# Reading the interface of a minibinder against a peptidyl-tRNA hydrolase domain protein

Our starting design is a helical minibinder of 78 residues that lays its first two helices against a peptidyl-tRNA hydrolase domain protein from Lentisphaera.

Target sequence, possibly one domain of the protein: MKRQDLLLLDDEDLLKQCTQDFFKASGPGGQKKNKTSSAVRLIHKETDIQASASEDRQQSVNKKRALRRLRLELALQMREEYEAWSGDWNMNEKNKLYPVLIATLMDGLDECSYQVSDLSKNLPLSTSALIKVLHKSQTVWRFVNEQRQKRNMKALR

Starting binder: GFLERIRLRFRSLRARLKAIPPGKNKALRRRAHKLIFALYRKMNEYKNAEGEEEERIEEEMERLIEELREVVEELESS

Predicted complex (target, then binder):
């Protein structure tokens, strides 16, 4: 299945491609007595990419949160050839297309060895606008800086 | 077809570029990236192109891929 098709699967179909683990997570205050096994870990079978959520007392809320996080991890970790983006560059993190935008940007950054200014010169975005898009998600920001560190580059600030 | 043949050449040139150590000939490397992204844009435009527009885009992609080859070879020899 192509990455874009995977990222756009609804929750039910994406779950079918995952192993689901339920567990009790230690939270602030360590109150195991007040929590059932409400934490959720999803492992995407084909890629072994995973995500988890434990912030809510309800397993169903954590499952939806874990699915959103899993789509973002798939976007960050699955590389494909860059494909020119014609959609909106300024998206809320909860937009259904947000993982596709991030995946596109990571493909572009990979092409430029994570040199942000080299990518922005080839996009209809300024370097500062591109940095704002990358900084919108702490998960994305951390991933980009990890990739830059592997290449002996300064972290983005 | 045409797009398949261009994609094979394009992937080969991109792989060759990635094999060149970063930090040398930054201007040429930036030129290579400019050509690469121009090719990505032309491939996207090609998806819906017909007739005269299709032919024009094919000609432009051939020019871009040949220029990319020249830049990559220059980087490899420097």

Binder helix 1 presents R7, R11, R14 and K18 to an acidic patch formed by target E81, D110 and E111. On helix 2, F37 nestles among target Y82, G108, E111, C112, L119 and N122, while Y40 rests against target Y82 and E111.

However plausible they look, all structures and binding effects here are computed, not measured. Each mutant is built on, and compared with, the best design so far, which we call the template. Mutations always refer to the binder.

## Mutant 1

Is R7→Q + R11→F + F37→R likely to reinforce the interaction?

Result: No, it is predicted to be badly undermined, with no reliable bound arrangement. Two arginines that paired with target E81 disappear, and a charge replaces the well-surrounded F37 ring. Either change could hurt, and we cannot separate them.

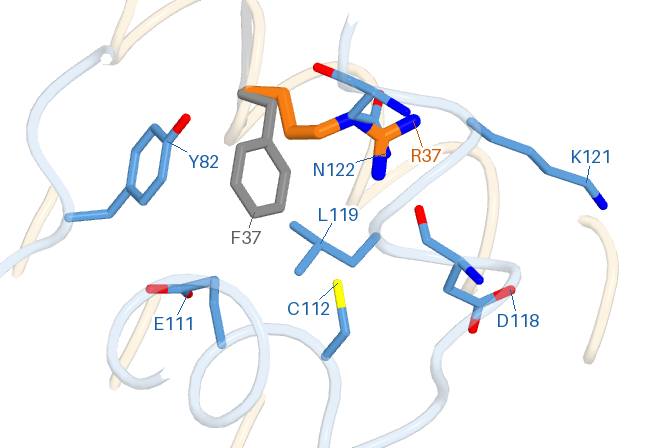
F37→R, overlaid on the template's pose near target Y82, E111 and L119, with the old side chain gray, the new one orange and target residues blue. The close-ups each come from a single predicted structure, whose polar contacts are dashed; the description keeps to bonds found in a majority of the models.

## Mutant 2

Does Y40→G loosen the binder's hold?

Result: Yes, the predicted hold is far weaker. The tyrosine lies against target Y82 and E111 and hydrogen-bonds to the latter, whereas glycine makes no lasting contact. This template apparently depends on that combination of aromatic packing and polar bonding.

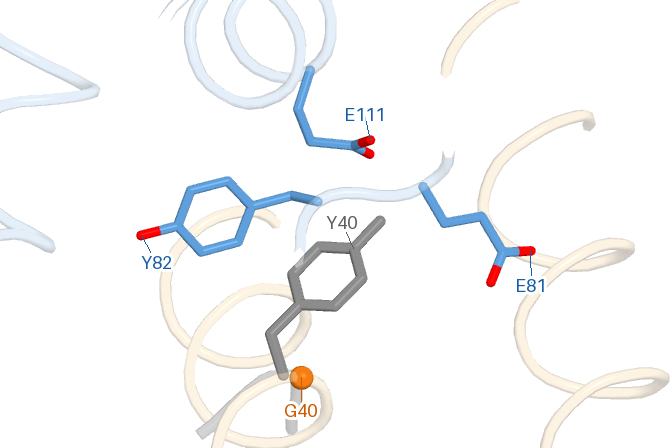
Y40→G beside target E81, Y82 and E111.

## Mutant 3

What verdict would you give N44→A?

Result: Neutral; predicted binding is about level, and the template stays. On helix 2, asparagine leans on target A84, which alanine only grazes. That contact seems to contribute little.

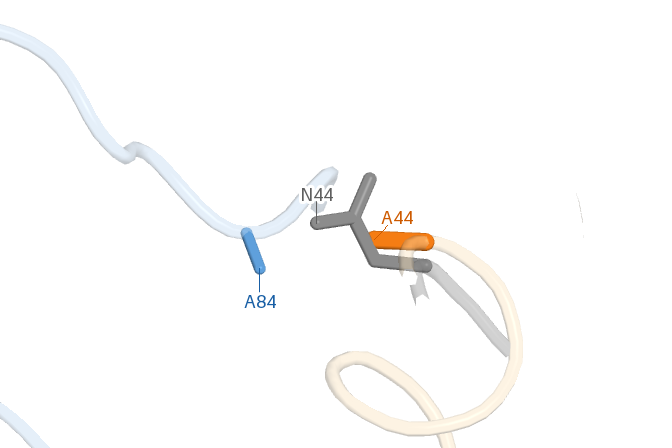
N44→A beside target A84.

## Mutant 4

Should we expect R11→Y to strengthen the interaction?

Result: No, it is predicted to weaken greatly. Tyrosine still touches target E81 and hydrogen-bonds to it, but cannot form arginine's salt bridge. Binder R14 loses its bridge to that glutamate too. A neutral hydrogen bond appears a poor substitute for charge pairing here.

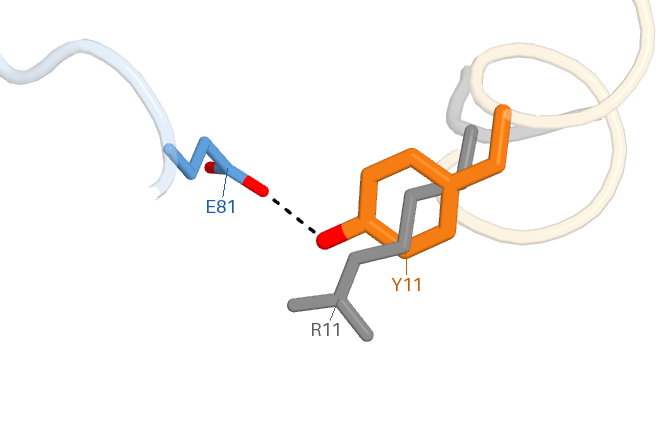
R11→Y beside target E81.

## Mutant 5

May I ask whether R14→H + N44→F + K47→R reduces the hold?

Result: Yes, the modelled hold is reduced. H14 trades salt bridges with target E81 and E111 for a hydrogen bond to E111, and binder K18 loses its bridge to target D110. F44 reaches target A84 and S86, while R47 preserves a bridge to target E83. Lost charge pairing is a plausible cause, though not isolated.

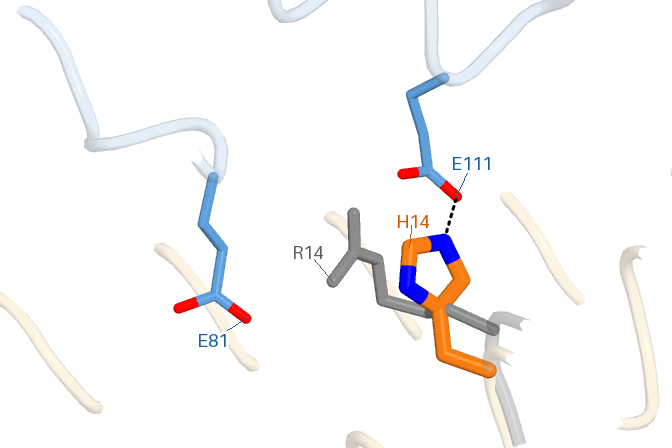
R14→H beside target E81 and E111.

## Mutant 6

How would you judge F37→L?

Result: Unfavourable; predicted binding goes down. Leucine keeps target Y82, E111, C112 and L119 within reach but misses G108 and N122, and binder helix 1 loses two salt bridges. Hydrophobicity alone seems insufficient; the broad, flat ring probably fills this site better.

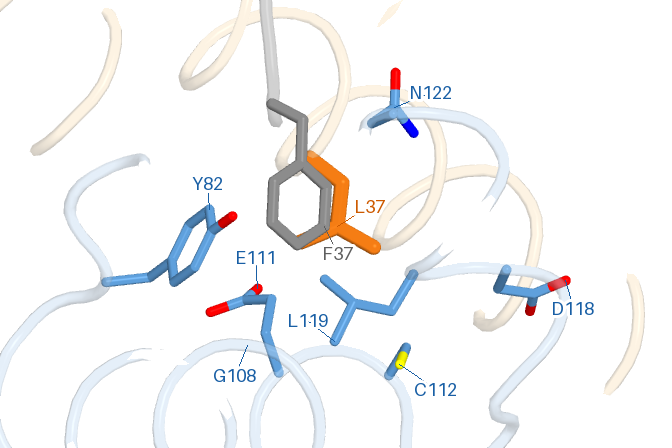
F37→L among target Y82, G108, E111, C112, L119 and N122.

## Mutant 7

Is the interaction likely to be reinforced by R14→D?

Result: No, it is predicted to suffer severely, and no convincing complex emerges. Arginine bridged target E81 and E111. Aspartate would put a negative charge near both, so repulsion is a reasonable inference.

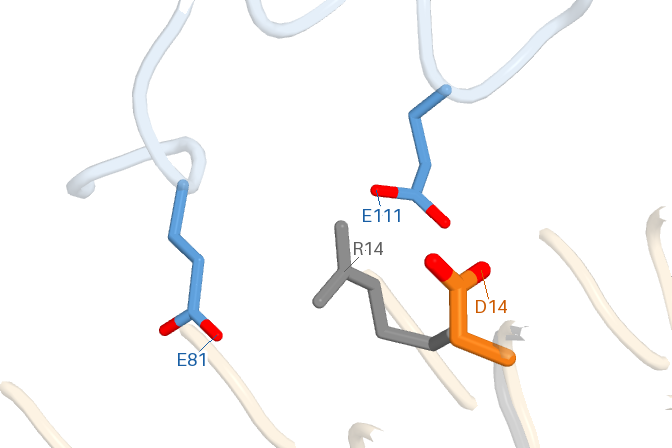
R14→D, overlaid on the template's pose beside target E81 and E111.

## Mutant 8

Does R14→E + R30→K + N44→G weaken the grip?

Result: Yes, the computed grip is far weaker, and the binder's placement is uncertain. K30 retains the charge that paired with target D118, but E14 again brings acid toward acids, and G44 may destabilize helix 2. The charge reversal echoes mutant 7, although all three could contribute.

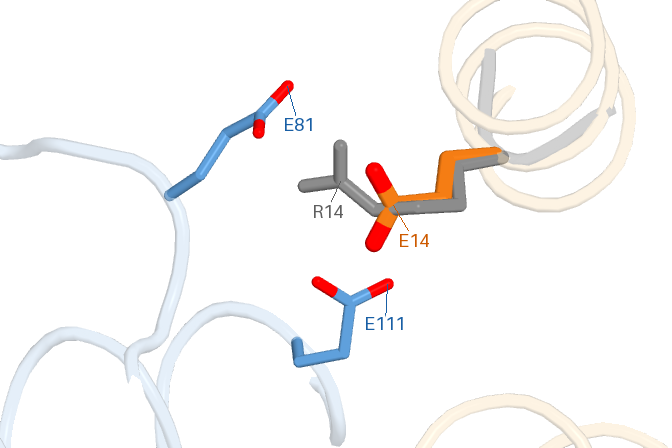
R14→E, overlaid on the template's pose beside target E81 and E111.

## Mutant 9

What is your verdict on R11→K + I36→V + F37→Y?

Result: Unfavourable; binding is expected to fall. K11, though positive, fails to keep steady contact with target E81. V36 still meets target E111, and Y37 hydrogen-bonds to the backbone of target G108 but leaves C112. Even conservative substitutions rearrange contacts, and none can be singled out here.

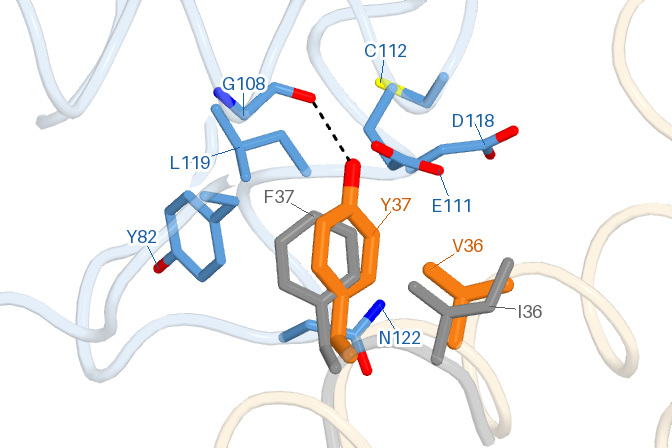
F37→Y + I36→V near target Y82, G108, E111 and C112.

## Mutant 10

Would R7→E + I36→L + Y40→N reinforce the interaction?

Result: No, the prediction is much poorer, with no dependable pose to inspect. An acid replaces a partner of target E81, while both helix 2 mutations reshape side chains that touched target E111. Repulsion and lost packing may combine.

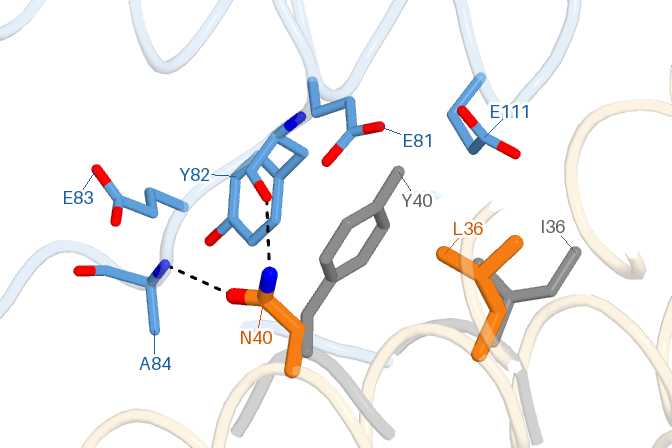
Y40→N + I36→L near target E81, Y82 and E111.

## Mutant 11

Do you think R14→K + H33→N + I36→V reduces the hold?

Result: Yes, the predicted hold slackens. K14 keeps both salt bridges but no longer lies against target E111, which V36 now scarcely reaches. N33 gives up histidine's hydrogen bond to the target E111 backbone and its contact with C112. Close fit seems to matter alongside charge.

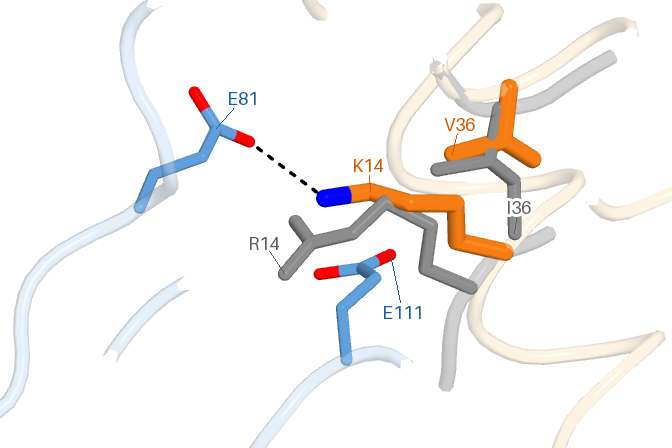
R14→K + I36→V beside target E81 and E111.

## Mutant 12

How would you rate R7→K + K18→N + Y40→N?

Result: Strongly unfavourable; predicted binding drops steeply, leaving no trustworthy pose. K7 stays positive, but N18 cannot form a salt bridge with target D110, and N40 lacks the ring that met target Y82. Their individual costs remain unknown.

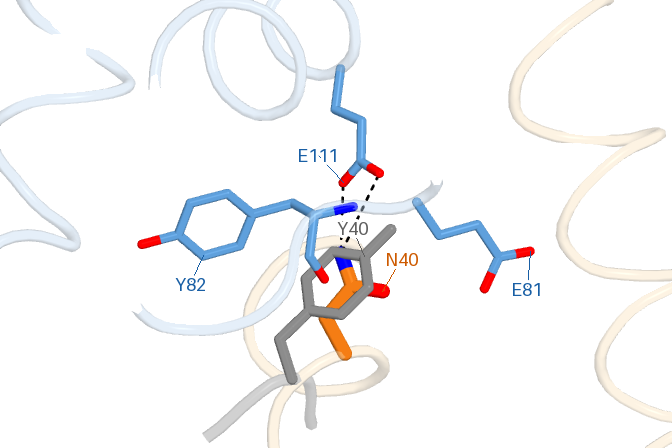
Y40→N beside target E81, Y82 and E111.

## Mutant 13

Is R14→T likely to strengthen the interaction?

Result: No, it is predicted to weaken sharply. Threonine still touches target E111, but the bridges to E81 and E111 are gone. Since no acid is introduced, simply losing the long, positive side chain appears costly.

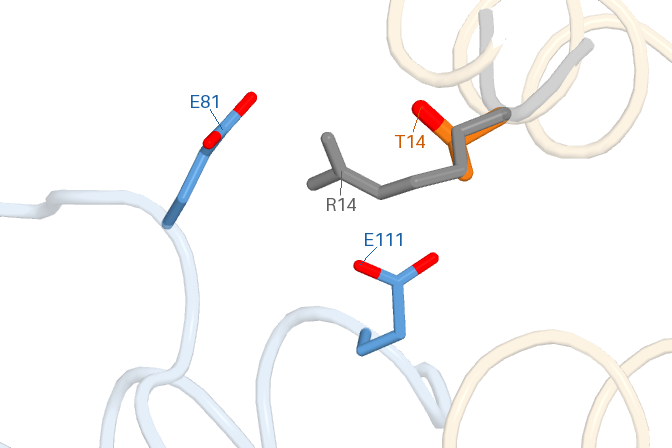
R14→T beside target E81 and E111.

## Mutant 14

Does R30→Y + H33→I + F37→N loosen the hold?

Result: Yes, drastically in the prediction, which cannot place the binder with confidence. Helix 2 loses its charged partner for target D118, its histidine beside target C112 and its phenylalanine ring. Small, polar asparagine probably suits that ring's site poorly, but it is not tested alone.

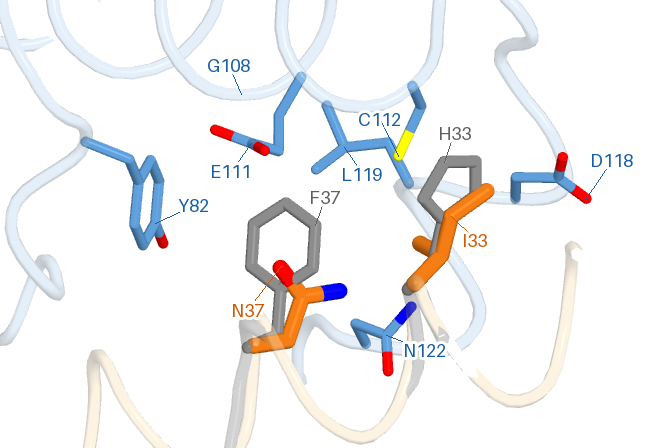
F37→N + H33→I, overlaid on the template's pose near target Y82, C112 and L119.

## Mutant 15

What verdict does M43→K deserve?

Result: Favourable; predicted binding goes up, and this becomes the template. Methionine on helix 2 had no stable target contact, whereas lysine forms a salt bridge with target E81. Binder R11 relinquishes that glutamate, while R14, K18 and R30 gain packing against target E81, E111 and K121, respectively. The benefit may come from a better-placed charge and a closer overall fit.

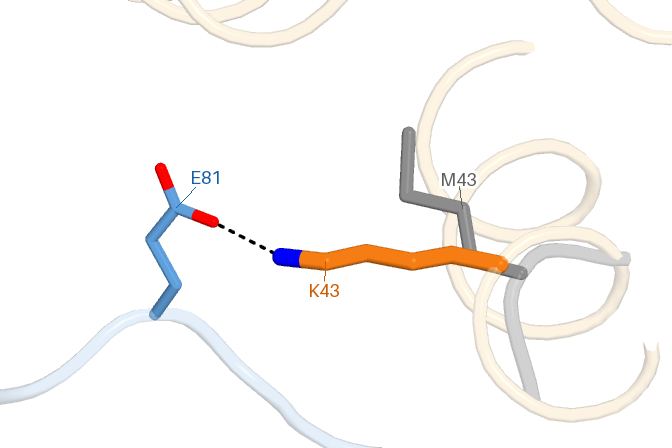
M43→K beside target E81.

## Mutant 16

Is K34→N + F37→Q + N44→R likely to reinforce the interaction?

Result: No, it is predicted to be heavily undermined, with no credible docking. Binder K34 only brushed target N122, and N44 tolerated alanine earlier. Suspicion therefore falls on exchanging the F37 ring for a polar amide, though that remains an inference.

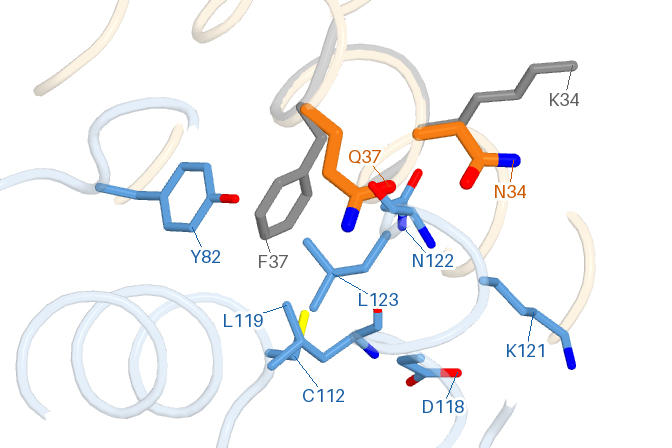
F37→Q + K34→N, overlaid on the template's pose near target Y82, L119 and N122.

## Mutant 17

May I ask whether A27→G + H33→L + K47→R reduces the hold?

Result: No, the predicted hold becomes firmer, and all three join K43 in the template. L33 rests on target C112 and D118, as histidine did, and binder R29 gains a hydrogen bond to the target C112 backbone. Position 27 has no steady contact either way, and R47 loses the bridge to target E83. This mutant alone cannot assign the credit.

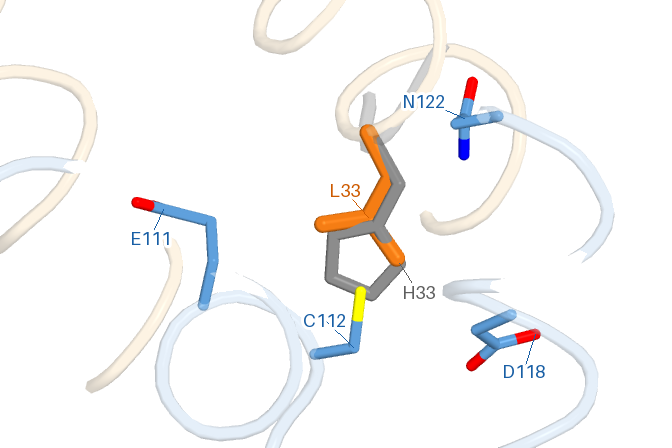
H33→L near target E111, C112, D118 and N122.

## Mutant 18

How would you judge K18→R + Y40→G + I65→L?

Result: Neutral; computed binding is roughly flat, so the template is retained. The tyrosine's contacts vanish, as does the K43 bridge, but G40 makes a backbone-to-backbone hydrogen bond with target A84. R18 bridges both target D110 and E111, and binder R14 also gains D110. L65, on helix 3, makes no lasting contact. The new bonds may offset a mutation that was very costly alone in mutant 2.

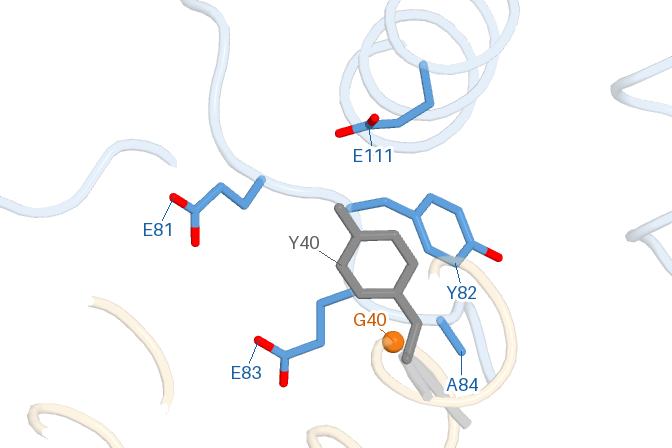
Y40→G near target E81, Y82, A84 and E111.

## Mutant 19

Would L33→H reinforce the interaction?

Result: No, it is predicted to be undermined, and leucine stays. Histidine touches the same target residues, C112 and D118, but binder R29 loses its backbone hydrogen bond. This reversal isolates a benefit of leucine on this template, perhaps because its shape lets R29 approach the target.

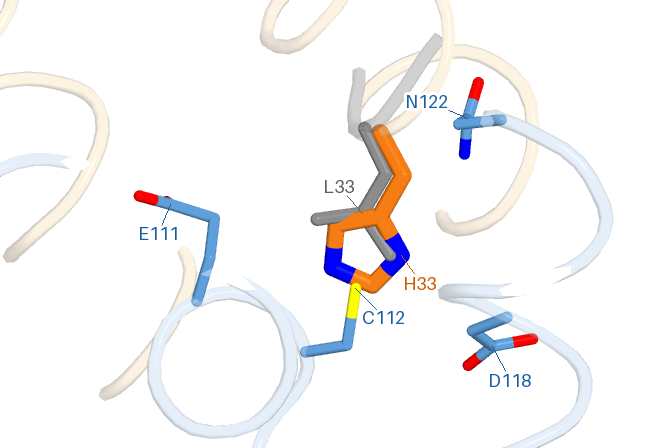
L33→H near target E111, C112, D118 and N122.

## What this target wants

The best design overall is mutant 17, which carries A27→G + H33→L + M43→K + K47→R. It is predicted to bind better than the start, with a confidently modelled interface.

Final binder: GFLERIRLRFRSLRARLKAIPPGKNKGLRRRALKLIFALYRKKNEYRNAEGEEEERIEEEMERLIEELREVVEELESS

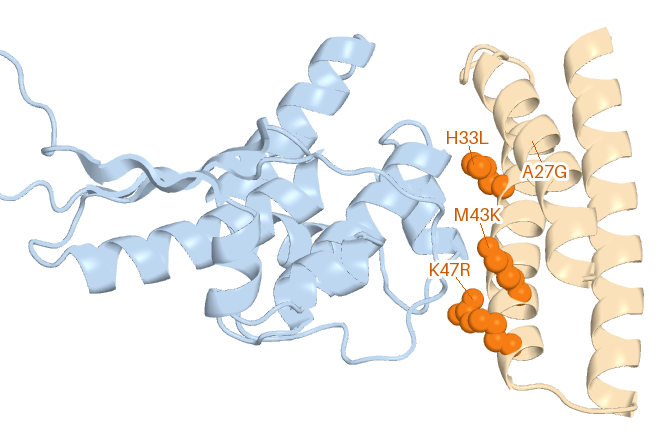
The final complex, with the target pale blue, the binder pale orange and side chains that differ from the start as orange spheres.

The predictions favour long, positive side chains facing the target's acidic patch: binder R14 at target E111, K18 at D110 and K43 at E81. Until K43 is present, R11 also appears important as a partner for that last glutamate.

Along binder helix 2, they favour close packing: phenylalanine at 37 in the site lined by target Y82, C112 and L119, and leucine at 33 against target C112. Binder I36 and Y40 cover target E111, while R29, R30 and R41 add polar links. Position 44 tolerates alanine, and the starting salt bridge from position 47 appears dispensable.

They argue against acidic or short neutral residues at binder position 14, against smaller or polar replacements for F37, and against removing Y40 unless other contacts compensate.